# Minibinder design against a Rho-binding antiterminator

The target was the Rho-binding antiterminator of a Saprospiraceae bacterium, or possibly one domain of it.

Target sequence: MPDRTPYRPISCSFYDELELAALQQRLCLVHFRDEEGGELRVQSRIRQLLTRDGEEFLQLDTGEWVRLDRLIAIDDKRLEHYC

Starting binder: MSIAEILRKEAEGMSIEMAHLFVLIVVFDFKRENGGRELTEEEKEFFRVADEIKREYREWKRKQ

All structures and binding effects here were computed, and experiments would be needed to confirm them.

## Helix 3 of the binder

The first candidate was R58->Y + K61->H, in helix 3. The starting design could not be placed reliably on the target, so neither residue had known partners. The pair was predicted to impair binding. The candidate's placement was also uncertain, leaving no contacts to explain the result.

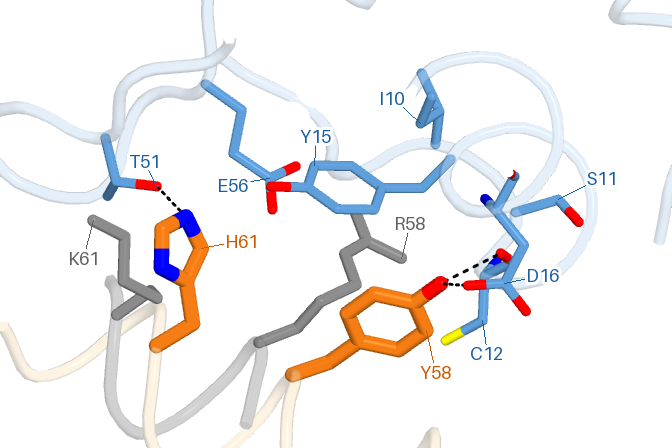
R58->Y + K61->H near target Y15, T51 and E56, with old side chains in gray, new ones in orange and target residues in blue. These views use one predicted model apiece and draw its polar contacts as dashes; the description keeps to bonds found in a majority of the models.

D51->K was also made on the starting design, where the contacts of D51 were unknown. Predicted affinity rose sharply, and this candidate became the template, the best design so far and the base for further mutations. The binder now had a defined position, with K51 grazing target S13 and D16. The charge reversal probably relieved repulsion from target D16.

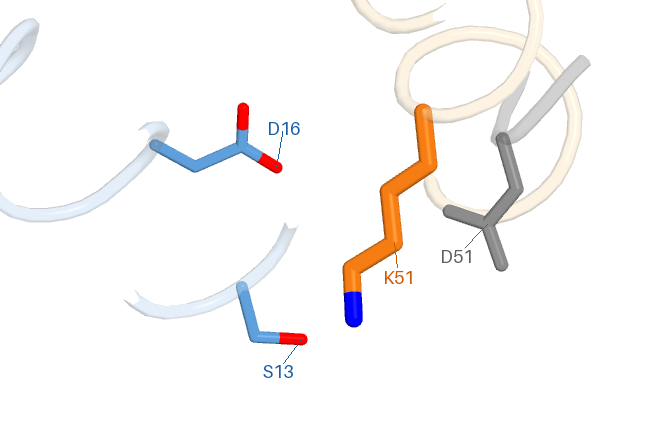
D51->K beside target S13 and D16.

K51->L + R62->Y replaced that lysine and an arginine that lay against target T51, G54 and E56, hydrogen-bonding to the G54 backbone. This was computed to be strongly unfavorable. No dependable binding mode remained. Losing positive charge near acidic target residues was a plausible cause, though either mutation could have been responsible.

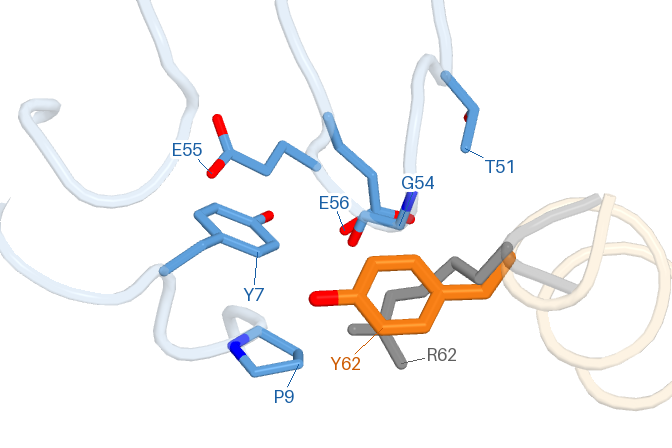
R62->Y overlaid on the template's pose, near target T51, G54 and E56.

## Helices 2 and 3 around target E19 and L23

In L24->Y + R58->Y, the leucine had rested on target E19. The arginine had contacted target I10, Y15 and E56, with a hydrogen bond to the I10 backbone and a salt bridge to E56. Predicted affinity fell steeply. The binder's position became uncertain, perhaps because tyrosine could not replace the salt bridge or was too bulky at position 24.

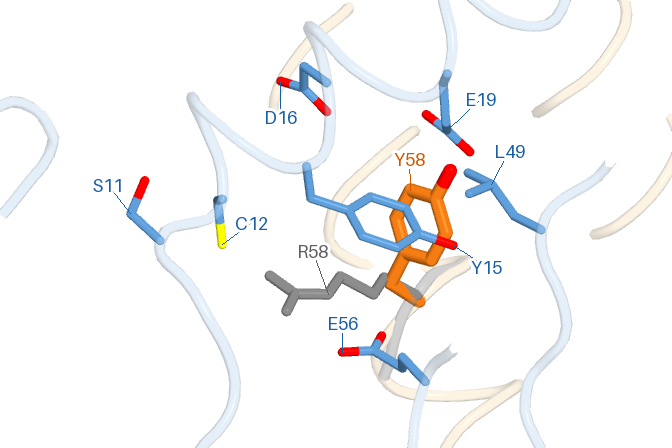
R58->Y overlaid on the template's pose, near target Y15, D16 and E56.

H20->N + T40->S changed a histidine hydrogen-bonded to target E19 and a loop threonine with no lasting target contact. It was predicted to improve binding and became the template. N20 kept the hydrogen bond. Binder K54 gained contact with target D16 and a salt bridge to E19, and binder L21 met target L23, while binder F28 left target L23 and Q24. The smaller asparagine may have let the helices settle differently, but its effect was not isolated.

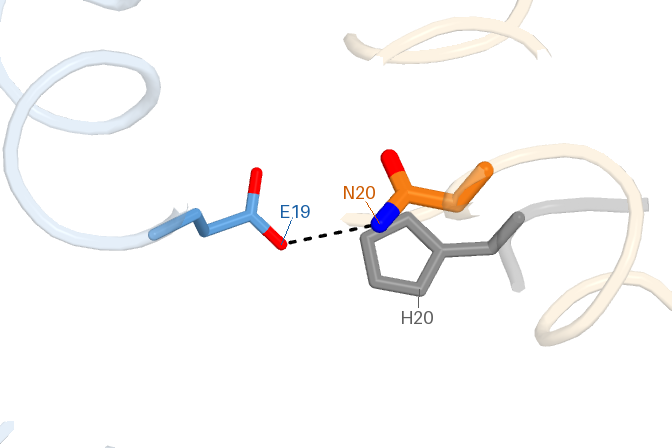
H20->N beside target E19.

I25->K replaced a helix 2 residue that only brushed target L23. Predicted affinity fell. K25 found no stable partner, and binder L21 lost its contact with target L23, although binder F28 regained target Q24. A charged side chain probably suited this nonpolar spot poorly.

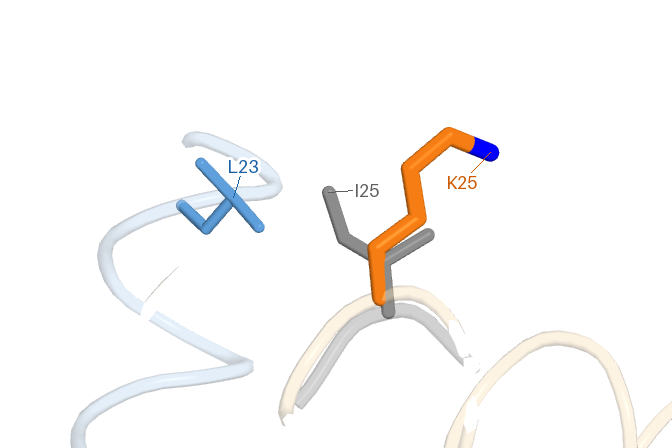
I25->K near target L23.

Y57->N + R58->M altered a tyrosine at the edge of target E19 and the arginine that engaged target I10, Y15 and E56. The pair was predicted to impair binding severely. The complex could no longer be modelled with confidence. Methionine lacks arginine's charge and side-chain hydrogen-bond donors, a likely cost, though losing Y57 may also have mattered.

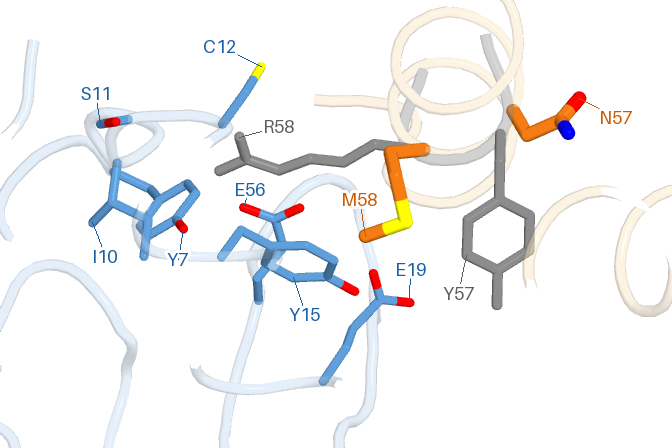
Y57->N + R58->M overlaid on the template's pose, near target I10, Y15, E19 and E56.

Both residues replaced in L21->Y + I25->L faced target L23, with L21 packed against it and I25 just reaching it. The combination was computed to be favorable and was carried forward. L25 now packed against target L23, while Y21 lightly touched target E19. Leucine's shape may have fitted this patch better than isoleucine's, but this candidate could not separate the two mutations.

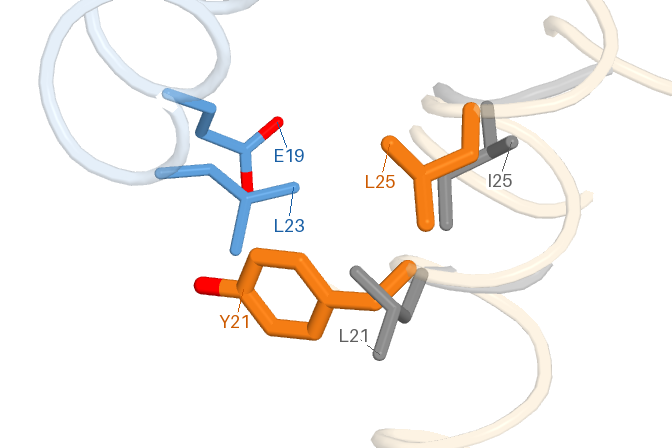
L21->Y + I25->L beside target E19 and L23.

## The contact face and its surroundings

I16->L + E42->D involved residues in helices 2 and 3, neither in steady contact with the target. Predicted affinity rose, and both mutations joined the template. The new residues also stayed off the interface. Elsewhere, binder K61 gained a hydrogen bond to target Y15, and binder R58 lost its packing against target I10. Any effect was presumably indirect.

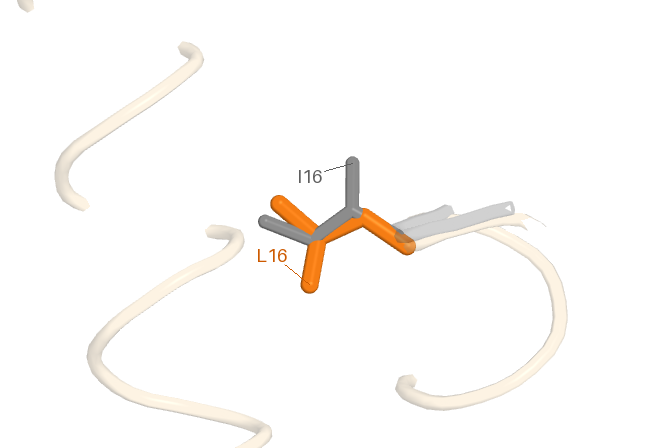
I16->L, with no target residue close enough to draw.

F28->L + R62->E replaced a ring resting on target L20 and the arginine against target T51, G54 and E56. Predicted affinity fell sharply. The binder shifted, bringing L28 onto target D16, E17 and L20 and leaving E62 just in reach of target T51. Binder Y21 gained target L20 and L23, and binder L25 moved from target L23 to L20. Binder K54 lost its salt bridge to target E19, and binder R58 its hydrogen bond to target I10. Repulsion between E62 and target E56 may have driven the shift.

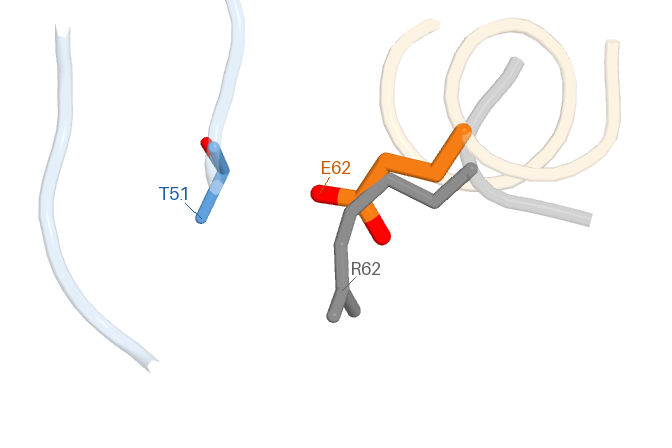
R62->E near target T51, with the template overlaid on the candidate's pose.

In L24->M + R62->N, the leucine had been seated on target D16, E19 and L20, and the arginine on target T51, G54 and E56. This was computed to be highly unfavorable. No reliable placement emerged. Asparagine lacks arginine's reach and charge, although disturbed packing at position 24 could also have contributed.

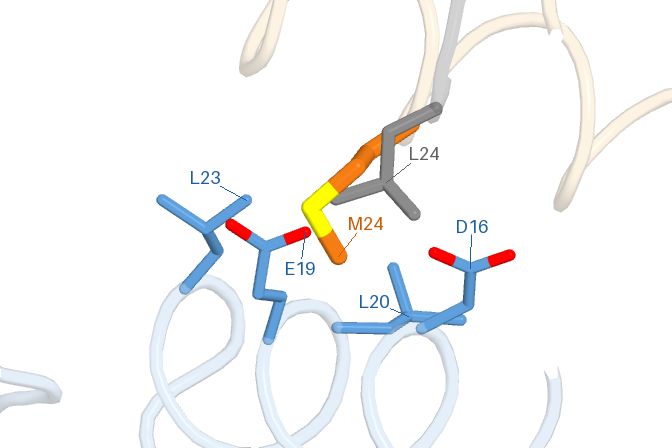
L24->M near target D16, E19, L20 and L23.

V23->A shortened a helix 2 residue that had no persistent target contact. It was predicted to impair binding. Alanine had no such contact either, so the interface did not explain the loss; packing within the binder may have suffered.

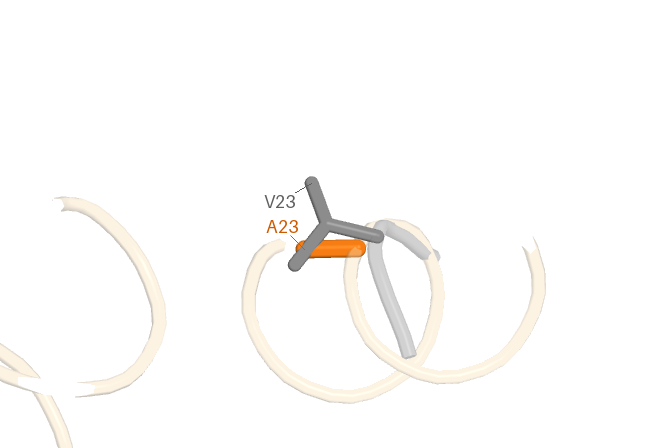
V23->A, with no target residue near enough to show.

## The binder face opposite target Y15, L20 and L23

L25->F + R58->Q changed the leucine on target L23 and the arginine contacting target I10, Y15 and E56. Predicted affinity fell greatly. The model gave no trustworthy binding mode. Glutamine can hydrogen-bond but cannot form a salt bridge, and the larger ring at position 25 may have added crowding.

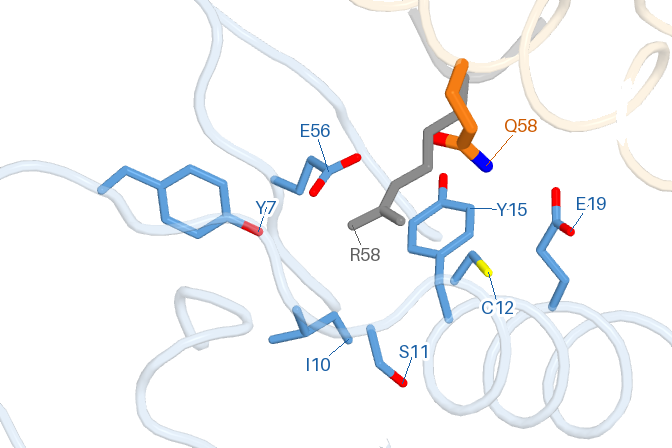
R58->Q overlaid on the template's pose, near target I10, Y15 and E56.

L25->I + F28->R replaced the residues covering target L23 and L20, respectively. The pair was predicted to impair binding heavily. The binder had no well-defined position afterward. Placing a charge against nonpolar target L20 was a likely penalty, and isoleucine may have packed less well.

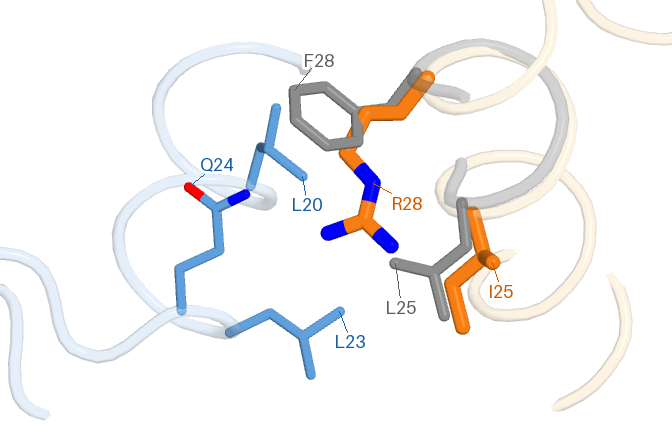
L25->I + F28->R overlaid on the template's pose, near target L20, L23 and Q24.

D29->E lengthened an acidic helix 2 residue with no steady partner on the target. Predicted affinity was essentially unchanged, and the template was kept. E29 likewise stayed out of contact and carried the same charge, which probably explained the tolerance.

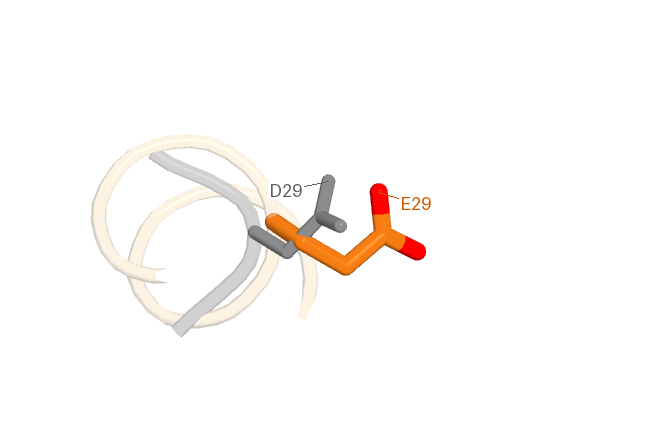
D29->E, with no target residue within drawing range.

L25->F + K61->E altered the leucine on target L23 and a lysine that hydrogen-bonded to target Y15 and lay against T51. This was computed to be very unfavorable. The binding mode became uncertain. Glutamate may have been repelled by nearby target E56, but phenylalanine, never tested alone, could also have been at fault.

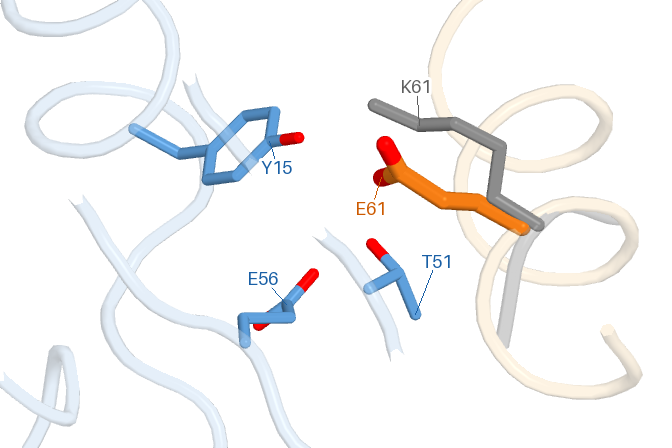
K61->E overlaid on the template's pose, near target Y15, T51 and E56.

Y21->L restored the original leucine in place of a tyrosine that skimmed target E19 and L23. Predicted affinity fell. L21 packed against target L23, so closer contact did not make a better design. The reversal showed that tyrosine was preferred in this template, though the contacts did not reveal why.

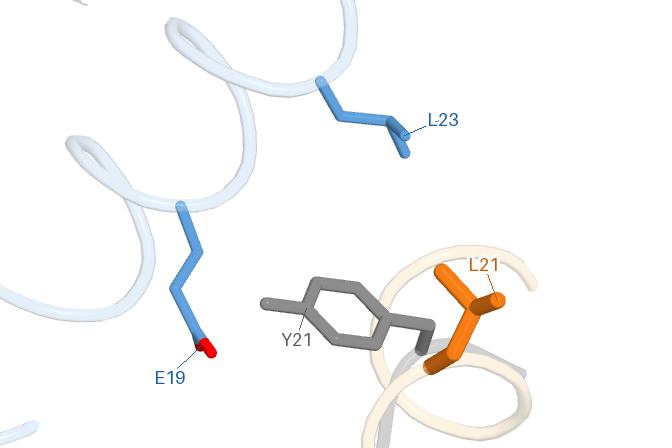
Y21->L beside target E19 and L23.

## The whole interface

The best design carried I16->L + H20->N + L21->Y + I25->L + T40->S + E42->D + D51->K. Its predicted binding was far better than the starting design's, and its interface was modelled with confidence.

Final binder: MSIAEILRKEAEGMSLEMANYFVLLVVFDFKRENGGRELSEDEKEFFRVAKEIKREYREWKRKQ

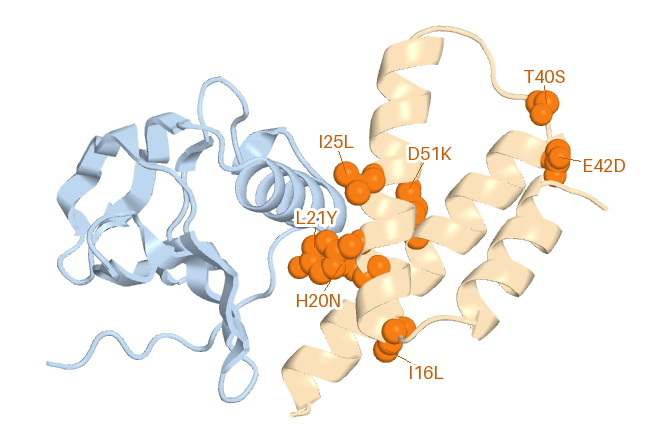
The final complex, with the target in pale blue, the binder in pale orange and side chains that differ from the start as orange spheres.

The predictions favored a positively charged helix 3 facing the target's acidic residues. Binder K54 formed salt bridges with target D16 and E19. Binder R58 paired with target E56, lay on Y15 and hydrogen-bonded to the I10 backbone, while binder K61 and R62 hydrogen-bonded to target Y15 and the G54 backbone, respectively. Lysine was strongly preferred to aspartate at binder position 51, despite its light contact.

On helix 2, the models favored nonpolar L24, L25 and F28 over the patch around target L20 and L23, and a hydrogen-bond donor, N20, facing target E19. Binder Y21 and V23 were also worth keeping.

The predictions argued against acidic residues at binder positions 51, 61 and 62, positive charges at 25 and 28, and replacing R58 or R62. Of these cautions, only those at 25 and 51 rested on single mutations; the others were inferred from pairs.